User: The target is a putative ATP-dependent zinc protease domain-containing protein, possibly just one domain: MVRVIIKPFEKVRLYGKKVIEIIAKIDTGAYRSSIDKELAEELELREVGEKGFRSSLGRERRKLVKLKFELAGKLIETEVSVADRSRMKYKMIVGRRDLKGFSVKID

The starting minibinder is: HVNLKKELKKFMKKQYKKIDKLVKGNKKQSKLLRKMVRELAKAMRNGEIDSEEDVGDVEKLLKKQVKKGKINKKEAKFILKFVKEYLKIIKKYQ

This is the structural model for those sequences.
Amino acid sequence: MVRVIIKPFEKVRLYGKKVIEIIAKIDTGAYRSSIDKELAEELELREVGEKGFRSSLGRERRKLVKLKFELAGKLIETEVSVADRSRMKYKMIVGRRDLKGFSVKID
Amino acid sequence: HVNLKKELKKFMKKQYKKIDKLVKGNKKQSKLLRKMVRELAKAMRNGEIDSEEDVGDVEKLLKKQVKKGKINKKEAKFILKFVKEYLKIIKKYQ
């Protein structure tokens, strides 16, 4: 099976209420893809669940939304977590779950 | 999978010993820190803690526990390092 070669930062086309193109960070250190809260709201992405944990440290929860996006010519439908990335350069990261069939080339 | 489980189990045993030394035999504090690392390890295995954002959230929670006096700064630093190292082991098998 031939894998599609991608770089650590790639253009993605996000599909929701409207179509938005951004540069996403390809993050093999993350399992699940994540998108900025404001971007998820702009696209009006549908909430489909939560991820999080309760512990003796406290409770953490993040919304999960359904997202359809295109990366290097492949269409991906997945559940992504919503985070406040307002201070981050990249408003979306693409995690390992959504990188099946890709190889990341690092220079 | 079997190699990952074995390495994580071995890592946890080492961390429990480090906890005992860190708290200088305080059994109540040892029990608390062991519980915290077990809960965090489960969250990391389940993908609930897997990104730099998630590690940042853990750091914020640890700072709150220091302010509350439940753990001290050395213990918080240990737990944060534990999270980062645990995630490195998981990533090695991916």

Where do they meet?

Model: The binder's second and third helices and their connecting loop face the target's stretch from Lys51 to Arg62, along with Ala30, Tyr31 and Arg85. All structures and binding changes here are computed, not measured.

User: What does asparagine in place of the binder's Asp54 do?

Model: Predicted binding is about unchanged, and the starting design remains the running best. Asp54, in the third helix, forms salt bridges with target Lys51 and Arg62, which neutral asparagine cannot. The mutant's placement is uncertain, so those bridges may still matter.

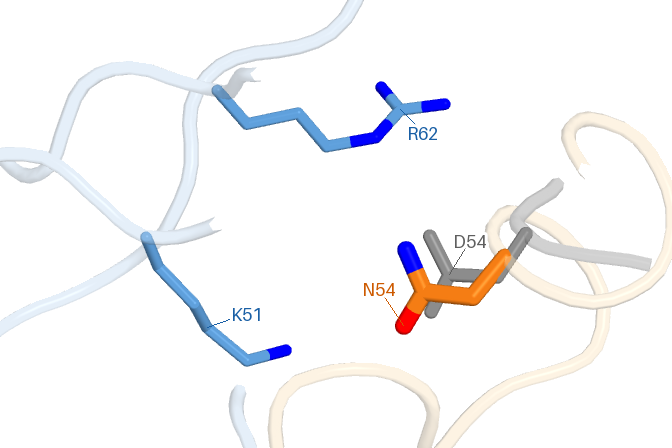
Asparagine in place of Asp54 near target Lys51 and Arg62, with the old side chain gray, the new orange and target residues blue. Only one of the repeated predictions is pictured each time, with dashes for its possible hydrogen bonds; the text counts only contacts that most of the models share.

User: And lysine in place of Asp50, with arginine in place of Gln65?

Model: Predicted binding is reduced. The loop's Asp50 pairs with target Lys51, which lysine might repel, while Gln65 hydrogen-bonds to target Leu57's backbone. Without a reliable pose, either could be responsible.

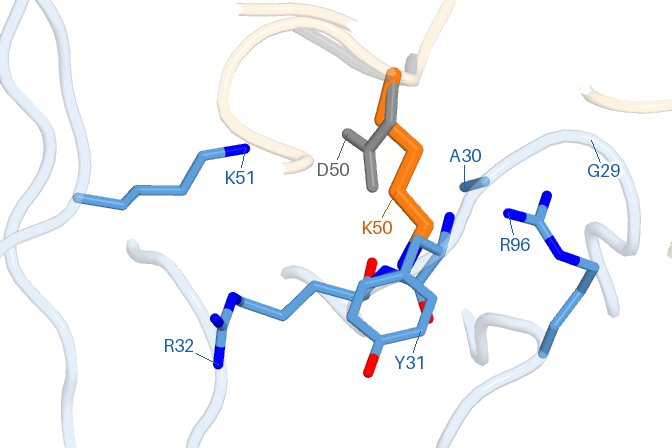
Lysine in place of Asp50, overlaid on the earlier pose near target Tyr31, Arg32 and Lys51.

User: Threonine in place of Glu39, and aspartate in place of Glu53?

Model: Predicted binding is greatly improved, making this the running best. Thr39, in the second helix, preserves the hydrogen bonds to target Ser56. Asp53 keeps the salt bridge to target Arg85 and adds hydrogen bonds to Ser34 and Arg62. Shorter side chains may fit more snugly, though neither earns the credit alone.

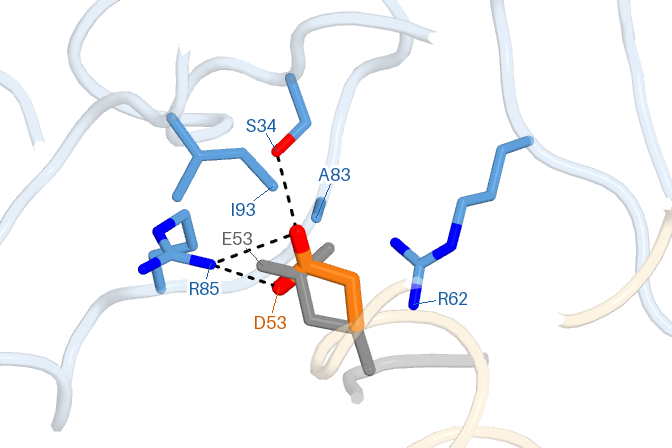
Aspartate in place of Glu53 near target Ser34, Arg62 and Arg85.

User: Glutamate in place of Asp50, phenylalanine of Glu52, alanine of Val58 and arginine of Leu62?

Model: Predicted binding is sharply reduced, with no dependable pose. Phenylalanine cannot maintain Glu52's salt bridges to target Lys25 and Arg85. Val58 and Leu62 also supply nonpolar contact with target Phe53 and Leu57, which may suffer.

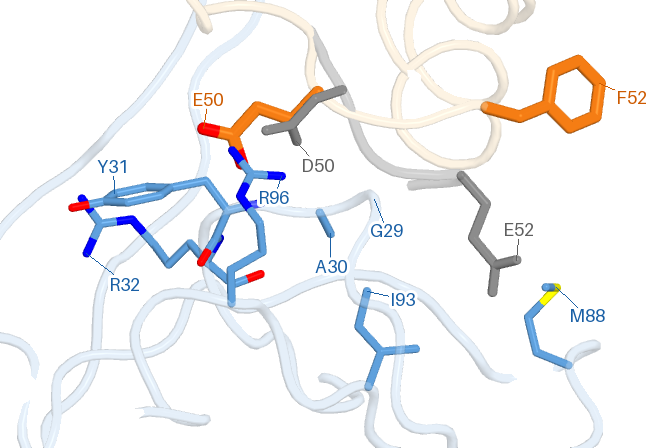
Glutamate and phenylalanine in place of Asp50 and Glu52, overlaid on the earlier pose near target Tyr31 and Met88.

User: Just isoleucine in place of Leu40?

Model: It reduces predicted binding. Leucine touches target Ser55 and Leu57, but isoleucine reaches only Leu57. Branching nearer the backbone probably fits less well.

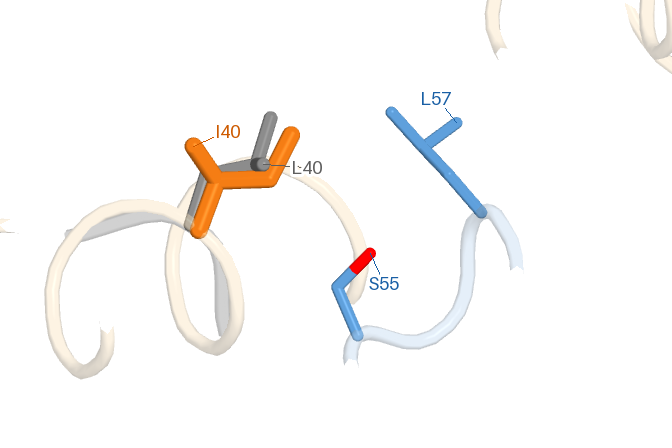
Isoleucine in place of Leu40 beside target Ser55 and Leu57.

User: Glutamate in place of Lys35, tyrosine of Thr39, serine of Asp53 and tryptophan of Asp54?

Model: Predicted binding is much reduced, and the pose is unresolved. Two acids that pair with target Arg85 and Lys51 disappear, and tyrosine may crowd Ser56, where Thr39 hydrogen-bonds.

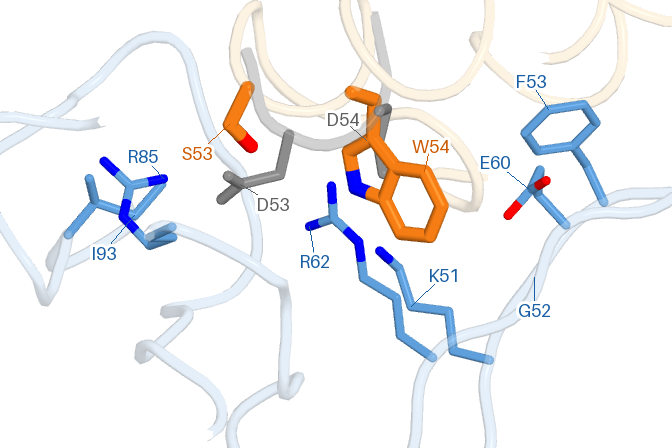
Serine and tryptophan in place of Asp53 and Asp54 near target Lys51, Arg62 and Arg85.

User: Arginine in place of Leu40, asparagine of Asp50, alanine of Asp53 and aspartate of Gln94?

Model: The reduction in predicted binding is large. No trustworthy pose emerges, but plausible costs include losing Asp53's salt bridge and putting a charge beside target Leu57. Gln94 makes little contact to begin with.

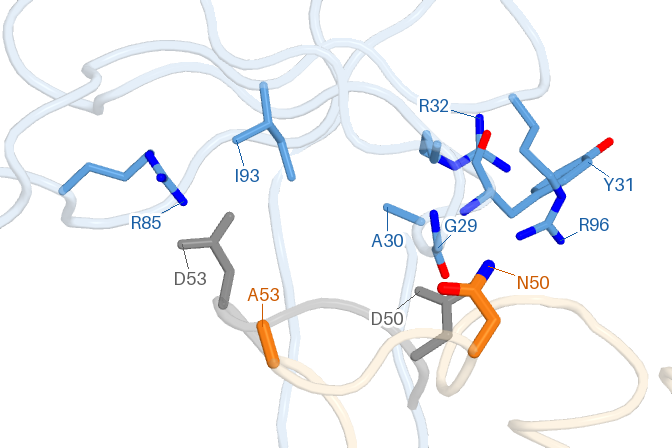
Asparagine and alanine in place of Asp50 and Asp53 near target Tyr31 and Arg85.

User: Glutamine in place of Asp53, alone?

Model: Predicted binding is greatly reduced. Glutamine is longer and neutral, so it cannot form the salt bridge to target Arg85 and may fit poorly beside Ser34. Its actual position is uncertain.

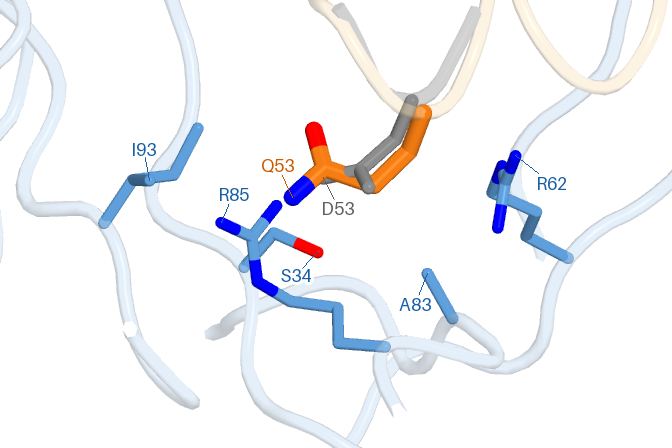
Glutamine in place of Asp53 near target Ser34 and Arg85.

User: Methionine in place of Leu61?

Model: This reduces predicted binding. Methionine retains leucine's contacts with target Phe53, Leu57, Gly58 and Glu60 and adds Arg59, so the contacts don't explain the loss.

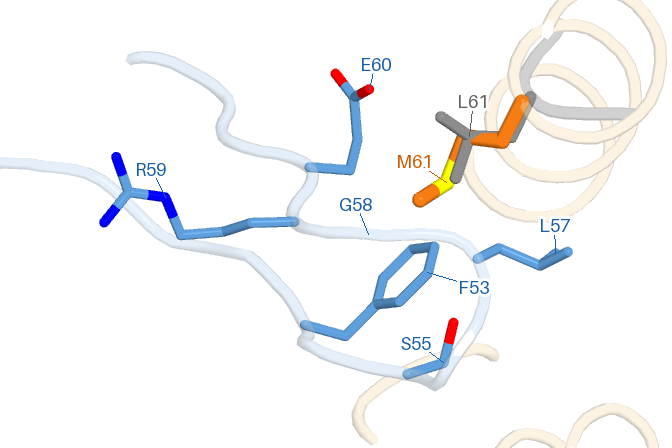
Methionine in place of Leu61 near target Phe53, Leu57 and Arg59.

User: Tyrosine in place of Lys35?

Model: Predicted binding is reduced. Both touch target Ser56, but Met36 loses its backbone hydrogen bond there, and Leu40 leaves target Ser55. The ring may nudge the second helix aside.

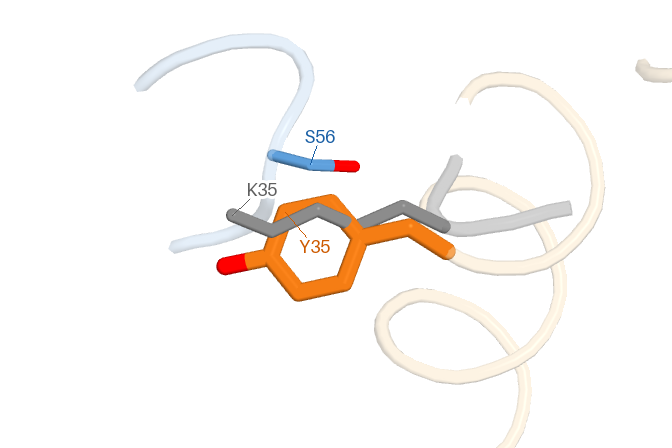
Tyrosine in place of Lys35 beside target Ser56.

User: Isoleucine in place of both Glu52 and Leu62?

Model: The pair strongly reduces predicted binding. Ile62 still meets target Leu57, whereas Ile52 only grazes Arg85. The lost salt bridges to target Lys25 and Arg85 are the likelier cause.

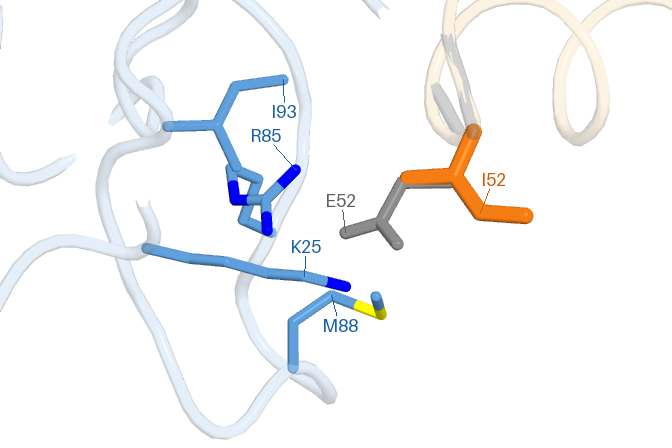
Isoleucine in place of Glu52 near target Lys25 and Arg85.

User: Glutamine in place of Glu48, and lysine in place of Asp57?

Model: Predicted binding is heavily reduced, with no clear pose. Both original residues touch target Phe53. Asp57 lies near the target's like-charged Glu60 but pairs with Arg62, so reversing its charge may cost more than it relieves.

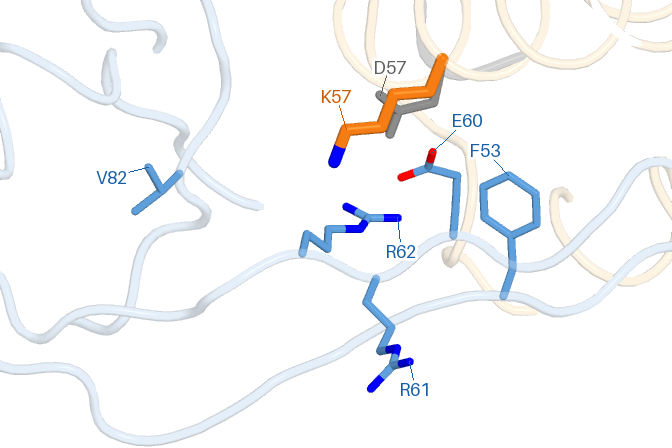
Lysine in place of Asp57 near target Phe53, Glu60 and Arg62.

User: Glutamate in place of Met36, histidine of Asp50, valine of Leu61 and arginine of Lys64?

Model: Predicted binding is improved, and all four carry into the running best. Glu36 adds hydrogen bonds to target Ser55, Ser56 and the Leu57 backbone. Unlike Lys64, Arg64 engages steadily, pairing with target Glu60 and hydrogen-bonding to Arg59's backbone. Val61 trades target Glu60 for Arg59, and His50 adds packing against target Tyr31 and Arg32. The new polar bonds may drive the gain.

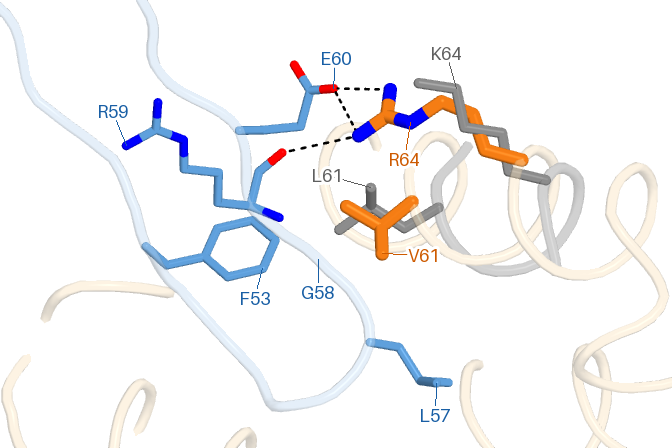
Valine and arginine in place of Leu61 and Lys64 near target Phe53, Arg59 and Glu60.

User: Glutamate in place of Ile49, glycine of Ser51, alanine of Glu52 and methionine of Leu62?

Model: Predicted binding is greatly reduced. Glu49 gains a hydrogen bond to target Phe53's backbone, and Met62 sits against Leu57. However, Ala52 forfeits both salt bridges, again suggesting that this position needs its acid.

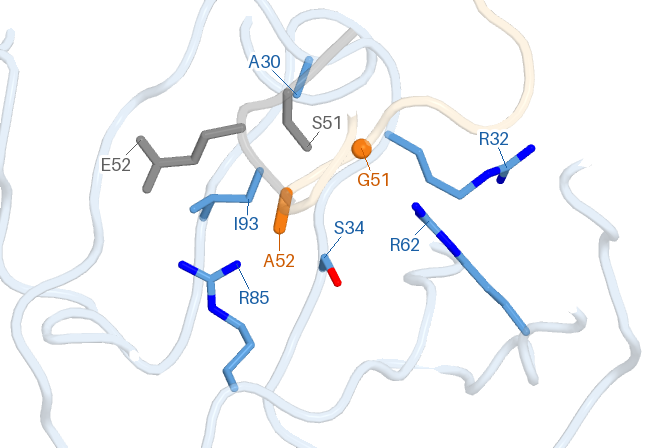
Alanine and glycine in place of Glu52 and Ser51 near target Ala30 and Arg85, with the old binder overlaid on the new pose.

User: Alanine in place of His50, tryptophan of Val58, tyrosine of Leu62 and phenylalanine of Gln65?

Model: These reduce predicted binding substantially and leave the pose in doubt. Three new rings may overcrowd target Phe53 and Leu57, and phenylalanine cannot make Gln65's side-chain hydrogen bonds.

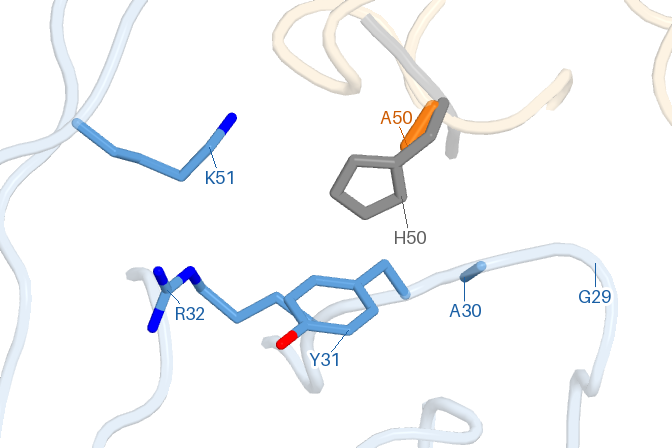
Alanine in place of His50, overlaid on the earlier pose near target Ala30, Tyr31 and Arg32.

User: Aspartate in place of His50?

Model: Predicted binding is greatly improved, so the original aspartate returns in the running best. It packs less widely than histidine but keeps the hydrogen bond to target Tyr31's backbone. Its charge may suit nearby Arg32 and Lys51, though no salt bridge appears. The earlier gain apparently came despite histidine.

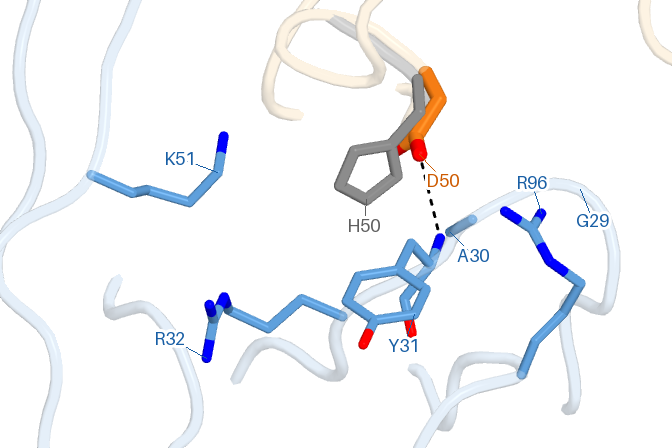
Aspartate in place of His50 near target Tyr31, Arg32 and Lys51.

User: Tyrosine in place of Glu36, tryptophan of Val58, alanine of Lys60 and serine of Lys91?

Model: Predicted binding is much reduced, without a credible pose. Tyrosine probably cannot reproduce Glu36's hydrogen bonds, and tryptophan may crowd target Phe53. The two lysines' contacts with target Glu60 and Gly29 may also be lost.

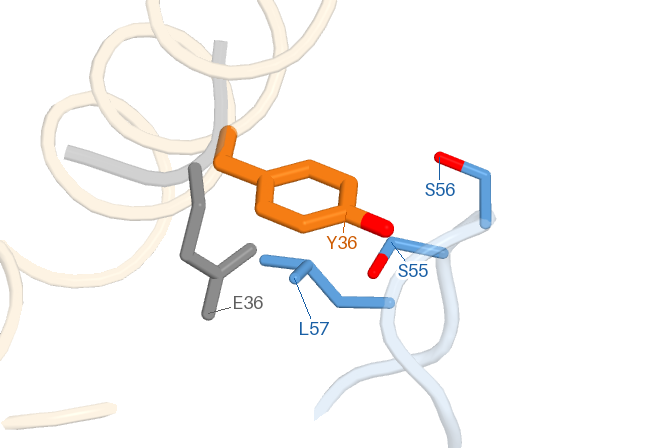
Tyrosine in place of Glu36 near target Ser55, Ser56 and Leu57.

User: Phenylalanine in place of Leu32, proline of Glu36, valine of Ile49 and asparagine of Asp50?

Model: Together they sharply reduce predicted binding. Pro36 loses all of glutamate's hydrogen bonds and may distort the helix, while Phe32 only brushes target Leu57. Val49 still touches target Phe53, and Asn50 keeps its bond to Tyr31 but loses contact with Ala30.

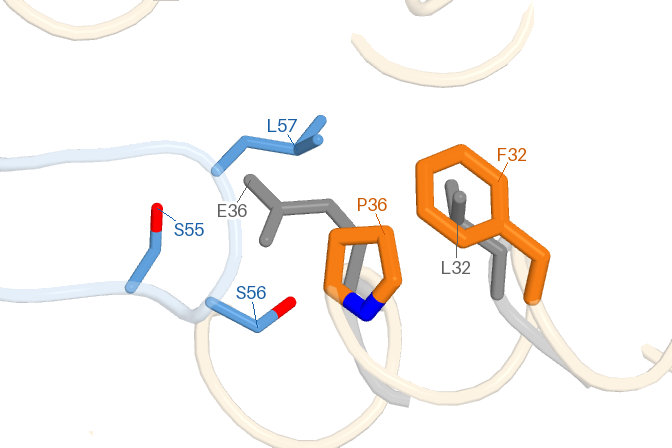
Proline and phenylalanine in place of Glu36 and Leu32 near target Ser55, Ser56 and Leu57.

User: Which design is best overall?

Model: The mutant with Asp50 restored, whose predicted binding is greatly improved over the start. It carries Glu36, Thr39, Asp53, Val61 and Arg64: HVNLKKELKKFMKKQYKKIDKLVKGNKKQSKLLRKEVRTLAKAMRNGEIDSEDDVGDVEKVLKRQVKKGKINKKEAKFILKFVKEYLKIIKKYQ

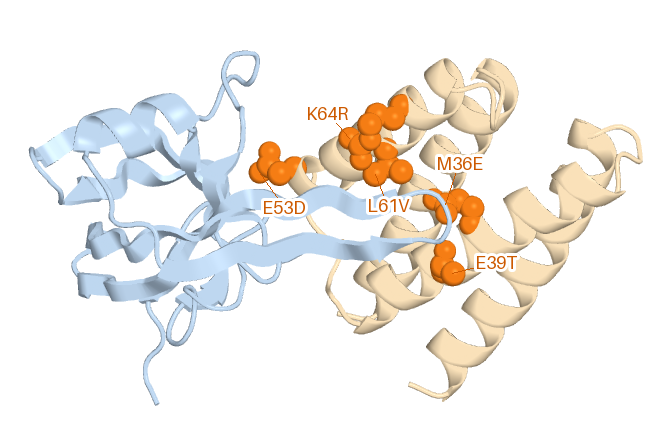
The final complex, with the target pale blue, the binder pale orange and side chains differing from the start as orange spheres.

User: What does this target want from a binder?

Model: The predictions favor acids at binder positions 52, 53, 54 and 57, facing the target's Lys25, Lys51, Arg62 and Arg85. Single replacements support aspartate at 53 and at loop position 50, while the case for Asp54 is weaker.

Along the target's Ser55 to Glu60, they favor hydrogen-bonding side chains at binder positions 36, 39, 64 and 65. The target's Phe53 and Leu57 suit modest nonpolar ones, such as the binder's Leu32, Leu40, Ile49, Val58 and Val61.

They disfavor stripping or reversing the acidic patch's charge, crowding the interface with aromatic rings, and putting proline in the second helix, although much of that evidence comes from combined replacements.